Substitutions in an Antibody Fv Directed at Limonene-1,2-epoxide Hydrolase

The target is limonene-1,2-epoxide hydrolase from Actinomycetota, in a sequence that may be one domain of the protein: MVKPVEIVENFFEVLSSRNLEQILLFFDERSVWQNVPHPPAIGVKGISEMFHTIVHRSSRIQWDIKTASYGVDRAWLERIDRFWIDGVEYAVECNGVFDFDIDNSIIISVRDYVDLGEWRERLTEANL

The starting antibody Fv, with residues numbered sequentially along each chain as shown: VH: QVQLVESGGGVVQPGRSLRLSCAASGFTFSDYEMHWVRQAPGKGLEWVAVIYYSDVYKSYIESVKGRFTISRDNSKNTLYLQMNSLRVEDTAVYYCALTIRTDVTSFVNWGQGTLVTVSS VL: DVVMTQSPLSLAVTLGQPASISCRSTQSLESFDFGIKLNWFQQRPGQSPRRLIYKASNRDSGVPDRFSGSESGTDFTLKISRVEAEDVGLYYCMQDRQYPLTFGQGTKVEIK

All structures here are computed models, and each reported effect on binding rests on a computational interface score, not on an experiment.

Candidate 1. The first candidate carried one substitution in the first light-chain CDR loop, light K37E. Predicted affinity was much lower, and the parent sequence stayed as it was. In the parent model, light K37 formed a salt bridge with target E49, although it also sat near target K45, which has the same charge. The model gave no reliable placement for glutamate at this position, so its new contacts cannot be read. A likely reason for the drop is charge: glutamate cannot pair with E49 as lysine did, and would be expected to repel it.

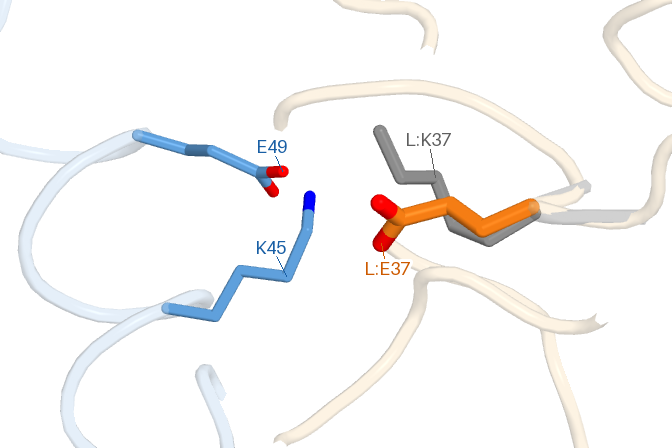
Light K37E laid onto the parent pose, with the old side chain in gray, the new one in orange and target residues K45 and E49 in blue. Each close-up shows one of several predicted models, with close polar atoms joined by dashes; only those that persist from model to model count as bonds in the text.

Candidate 2. Two substitutions came together here: heavy S106D, in the third heavy-chain CDR loop, and light F32Y, in the first light-chain loop. The pair was predicted to be helpful, and both were carried forward into a new parent sequence. Heavy S106 had made only slight contact with target K45, whereas D106 formed a salt bridge with it, while also coming near the like-charged E49. Light F32 had rested against target H38, L116 and R120; Y32 made only glancing contact with N35, P39 and L116. Heavy Y53 also gained contact with target L20 and H56. The new pairing of opposite charges at K45 may explain the gain, but the two substitutions were not tested apart.

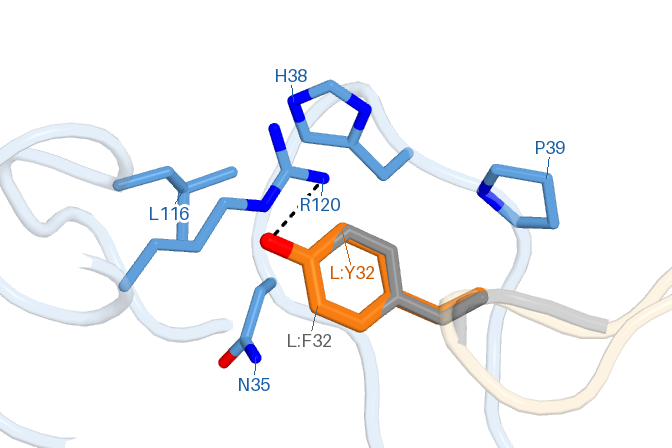
Light F32Y, with target residues N35, H38, P39, L116 and R120.

Candidate 3. Light Y99T, in the third light-chain CDR loop, was tried next. It was predicted to be very harmful, and the parent sequence was kept. The tyrosine had lain against target E29 and K45; the threonine still reached K45 but no longer E29. Across the interface, heavy Y52 shifted too, giving up target E21, L24 and its hydrogen bond to S48 for contacts with V44 and K45. The simplest inference is that threonine, smaller and without an aromatic ring, covered too little of the target surface.

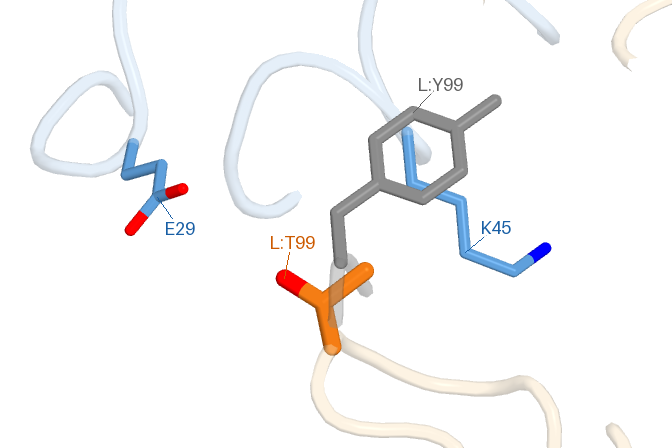
Light Y99T, with target residues E29 and K45.

Candidate 4. The substitution was light D96T, in the same light-chain loop. Predicted affinity fell sharply, so the parent sequence was retained. The one listed contact of this residue, a hydrogen bond from its backbone to target K45, survived the change. Losses appeared instead on the heavy chain, where Y53 gave up contact with target L20 and a backbone hydrogen bond to E21, and V104 moved off E49. Removing a negative charge close to the positively charged K45 may have contributed, but the contacts do not fully explain so large a drop.

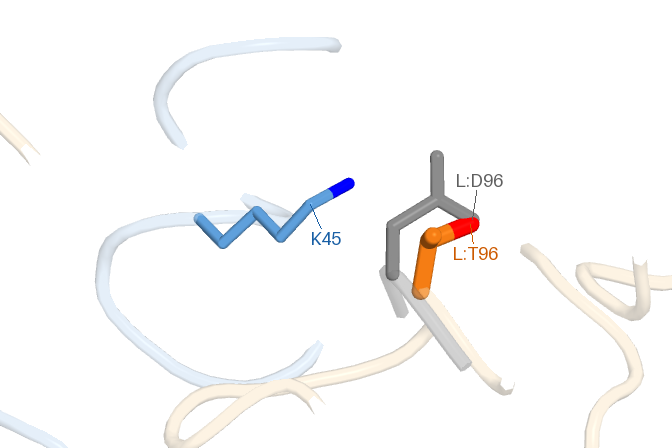
Light D96T, with target residue K45.

Candidate 5. Light F34Y, in the first light-chain loop, put a hydroxyl group on an aromatic ring. Predicted affinity was essentially unchanged, and the substitution was not carried forward. F34 had rested against target E49; Y34 did the same and added a hydrogen bond to T53. Heavy R101 gained a backbone hydrogen bond to target H52, which heavy V104 also now touched. These additions brought no predicted benefit, and the contacts do not show why. The shared aromatic ring may be what mattered most here.

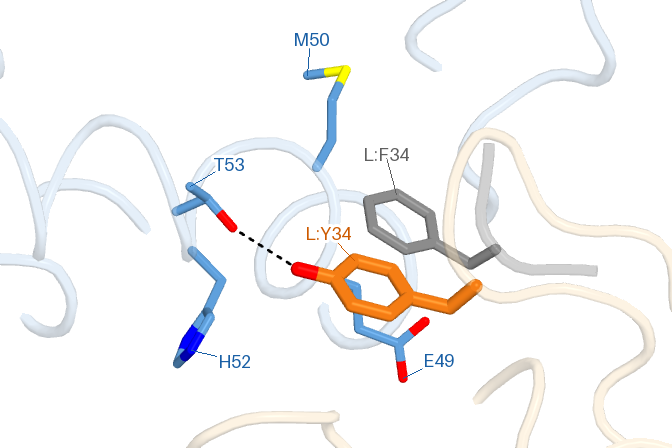
Light F34Y, with target residues E49, M50, H52 and T53.

Candidate 6. Heavy Y57D replaced a large aromatic residue in the second heavy-chain CDR loop with a small acidic one. It was predicted to be very harmful, and the parent sequence stood. Heavy Y57 had touched target E21, L24 and V44, and its backbone had formed a hydrogen bond to E21. No dependable placement was obtained for D57. A second negative charge beside E21 would be expected to be unfavorable, which is a plausible reason for the fall.

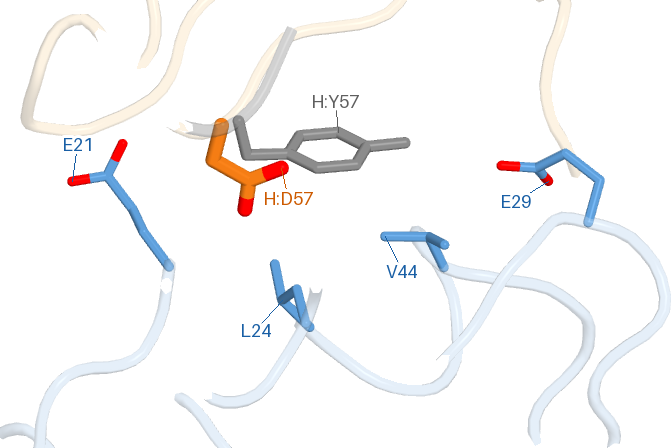
Heavy Y57D laid onto the parent pose, with target residues E21, L24, E29 and V44.

Candidate 7. This candidate combined heavy S54H, in the second heavy-chain loop, with light Y32V, in the first light-chain loop. Predicted affinity was lower, and neither substitution was kept. Heavy H54 preserved both hydrogen bonds that S54 had made to target E21, one from the backbone and one from the side chain. Light V32 now lay against target A41 in place of the tyrosine's slight contacts with N35, P39 and L116. Elsewhere, light D33 lost a salt bridge with target R120, and heavy Y53 lost contact with H56. Loss of the aromatic ring at light 32 may have hurt, but the pair leaves the cause unsettled.

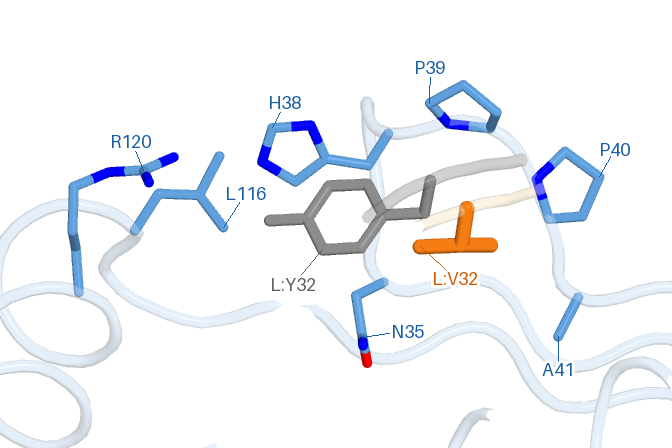
Light Y32V, with target residues N35, H38, P39, P40, A41, L116 and R120.

Candidate 8. Heavy V56N, in the second heavy-chain loop, was paired with light D96Y, in the third light-chain loop. The combination was predicted to be very harmful, and the parent sequence remained. Heavy V56 had sat against target E21 and L25, with a backbone hydrogen bond to E21, while light D96 had its backbone hydrogen bond to K45. Neither new residue could be placed with confidence. Polar asparagine is a poorer match than valine for the hydrophobic L25, which may have played a part, though the effects of the two substitutions cannot be separated.

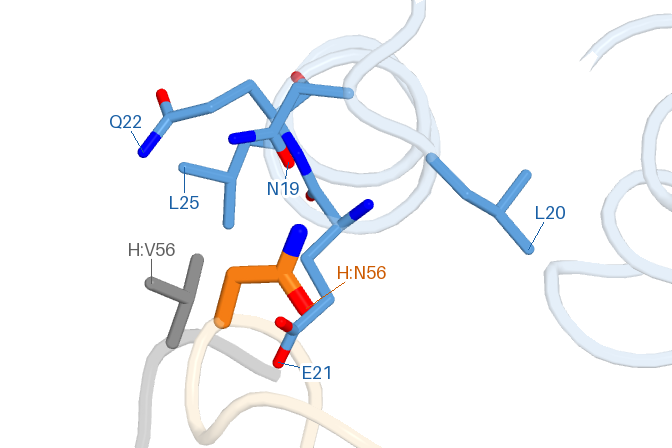
Heavy V56N laid onto the parent pose, with target residues N19, L20, E21, Q22 and L25.

Candidate 9. Light S31G, in the first light-chain loop, removed a small polar side chain. Predicted affinity increased, and G31 was carried forward into the parent sequence. The residue itself did little before or after, with S31 grazing target P39 and G31 grazing P39 and P40. The changes were among its neighbors: light Y32 gained contact with target E49, and light F34 with H38 and P39. In exchange, heavy Y53 lost H56, heavy V104 lost E49, and heavy D106 no longer sat near the like-charged E49. Glycine, having no side chain, may have given the loop room to settle closer to the target.

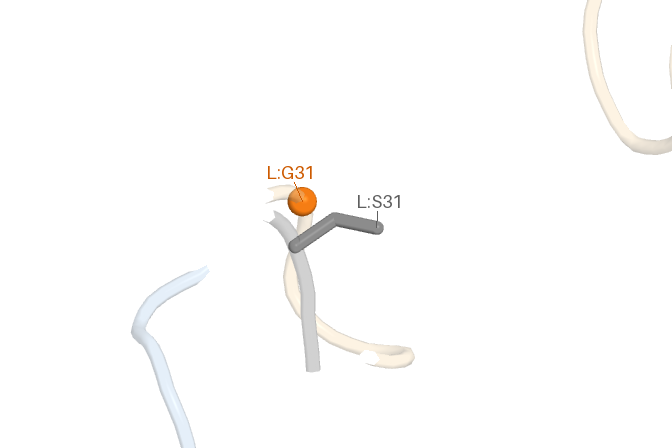
Light S31G, where no target residue is close enough to be drawn.

Candidate 10. The same position was revisited with light G31L, a change from the smallest residue to a bulky hydrophobic one. Predicted affinity dropped steeply, and G31 stayed in the parent sequence. L31 made only slight contact with target E49 and T53, where G31 had grazed P39 and P40. The binder also settled in a different pose, so contacts cannot be compared one for one. The likely inference is that this spot has little room for a large side chain.

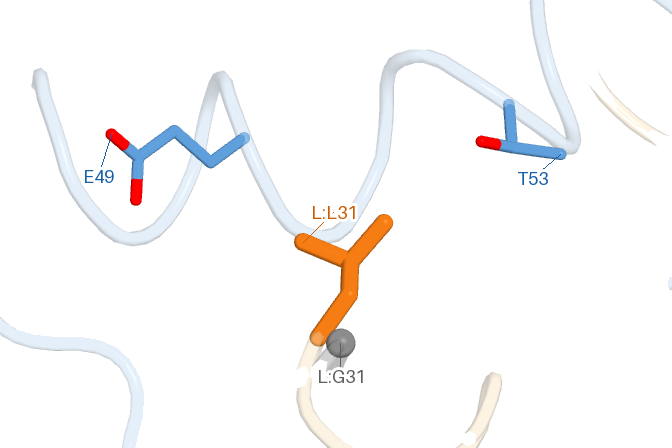
Light G31L, with the parent binder laid onto the new pose and target residues E49 and T53 drawn.

Candidate 11. Heavy T102I, in the third heavy-chain loop, came with light Y99G, in the third light-chain loop. Together they were predicted to be very harmful, and the parent sequence was unchanged. Heavy T102 had rested against target E49 and H52, and light Y99 against K45; neither replacement held a steady contact with the target. Heavy Y52 also lost its hydrogen bond to S48, although the side chain of light R97 gained one to the backbone of P40. Glycine has no side chain with which to cover K45, a probable contributor, while the share due to heavy T102I is unknown.

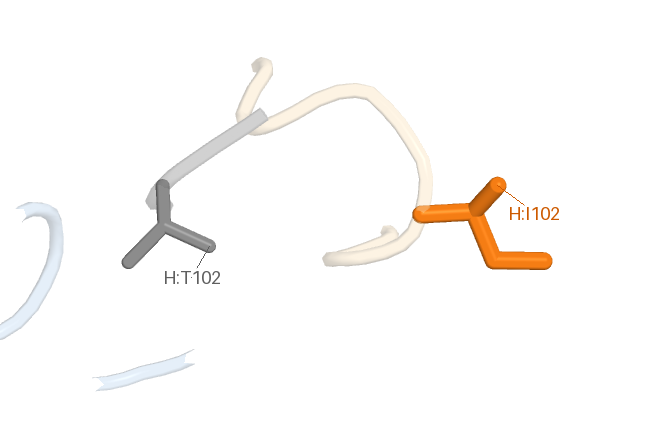
Heavy T102I, with the parent binder laid onto the new pose and no target residue close enough to be drawn.

Candidate 12. Two substitutions in the second heavy-chain loop, heavy S54V and heavy Y57F, were made together. Predicted affinity was much lower, and the parent sequence was kept. Heavy S54 had bonded to target E21 through both backbone and side chain; V54 merely rested against it. F57 kept contact with V44 but lost E21, L24 and the backbone hydrogen bond to E21. Heavy Y53 also lost its backbone hydrogen bond to E21, and light R97 gained one from its side chain to the backbone of P40. Valine's side chain cannot form hydrogen bonds, which probably weakened the hold on E21, but the pair does not show which substitution cost more.

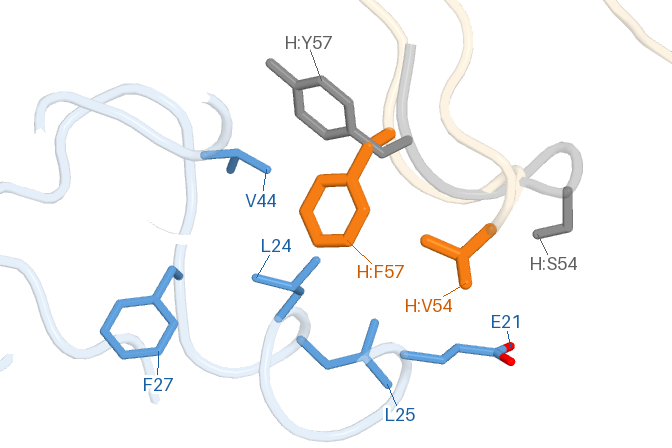
Heavy Y57F and heavy S54V, with the parent binder laid onto the new pose and target residues E21, L24, L25, F27 and V44 drawn.

Candidate 13. Heavy V56I exchanged one hydrophobic residue for a slightly larger one. It was predicted to be harmless, with no real change in affinity, and was not carried forward. V56 had touched target E21 and L25; I56 touched both and reached Q22 as well. The similar size and character of the two side chains probably account for the near-equal result.

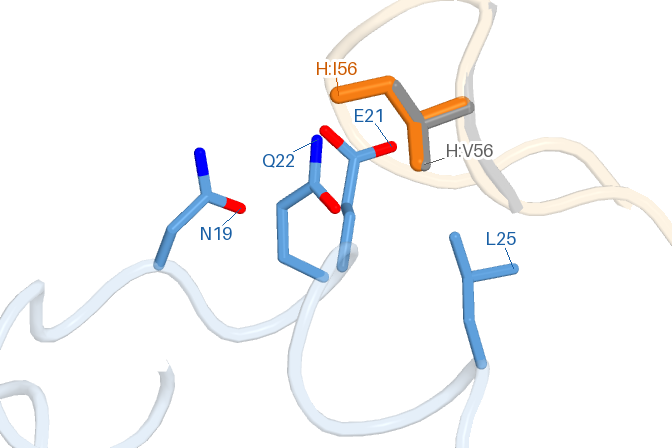
Heavy V56I, with target residues N19, E21, Q22 and L25.

Candidate 14. Light Y32R put a long, positively charged side chain in the first light-chain loop. It was predicted to be harmful, and Y32 was retained. The tyrosine had lain against target A41, E49 and M50, and its side chain had formed a hydrogen bond to the backbone of E49. Arginine kept A41 and M50 but lost E49, and no salt bridge with that acidic residue appeared. Heavy Y53 also lost its backbone hydrogen bond to E21. Loss of the aromatic ring is a reasonable inference for the decline.

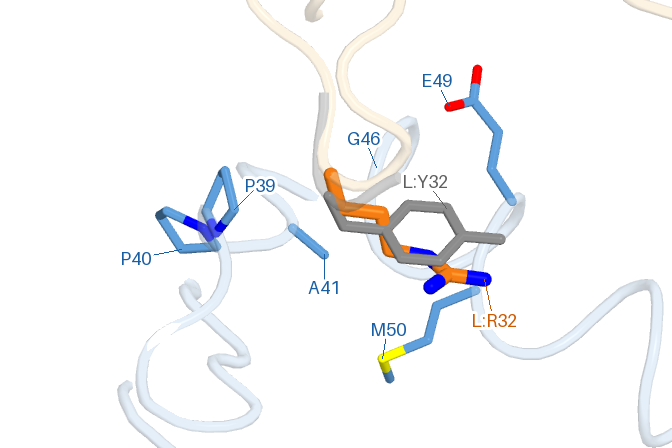
Light Y32R, with target residues P39, P40, A41, G46, E49 and M50.

Candidate 15. Light F34Y was tried again, now alongside G31. Predicted affinity again held steady, and F34 was kept. Phenylalanine had rested against target H38 and P39; tyrosine kept both and added a hydrogen bond to H38. As before, the extra bond brought no predicted gain, perhaps because the aromatic ring already supplied most of what this position offers.

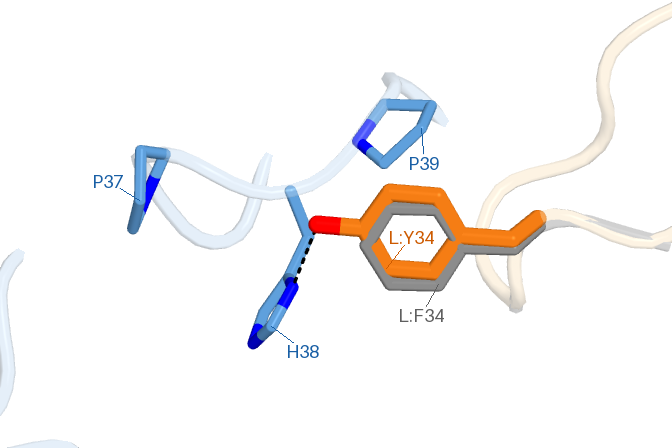
Light F34Y in the parent carrying G31, with target residues P37, H38 and P39.

The overall best was therefore the parent from candidate 9, which carried heavy S106D, light F32Y and light S31G and was predicted to bind better than the starting antibody: VH: QVQLVESGGGVVQPGRSLRLSCAASGFTFSDYEMHWVRQAPGKGLEWVAVIYYSDVYKSYIESVKGRFTISRDNSKNTLYLQMNSLRVEDTAVYYCALTIRTDVTDFVNWGQGTLVTVSS VL: DVVMTQSPLSLAVTLGQPASISCRSTQSLEGYDFGIKLNWFQQRPGQSPRRLIYKASNRDSGVPDRFSGSESGTDFTLKISRVEAEDVGLYYCMQDRQYPLTFGQGTKVEIK

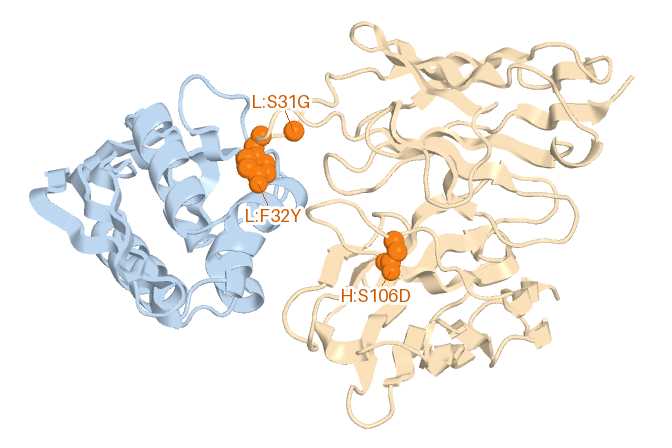
The whole final complex, with the target in pale blue, the binder in pale orange and the side chains that differ from the start as orange spheres.

What this target wants from a binder, as far as these predictions go, is a heavy chain fitted to the helical surface around E21, L24, L25, V44 and S48, and a light chain fitted to the 38–42 loop, K45 and E49.

On the heavy chain, positions 52 to 57 carried most of the contact. The predictions favored keeping Y57, since aspartate alone was very harmful, and phenylalanine did badly in a pair. They also favored a compact hydrophobic residue at 56, where valine and isoleucine were equivalent. Serine at 54 bonded to E21 and looks worth keeping, although its replacements were tested only in combination. D106 came in with a helpful pair, but its salt bridge to K45 was absent from the final model's contacts, so its own value remains open.

On the light chain, the predictions favored lysine at 37 to pair with E49, tyrosine at 32, and an aromatic residue at 34, with or without a hydroxyl group. Position 31 favored glycine over serine and tolerated leucine poorly. Position 96 favored aspartate, and position 99 favored tyrosine against K45.

The changes to avoid are an acidic residue facing E21 or E49, bulk at light 31, and the loss of aromatic rings at light 32, light 99 or heavy 57. An added hydrogen bond is no guarantee of improvement, as light F34Y showed twice.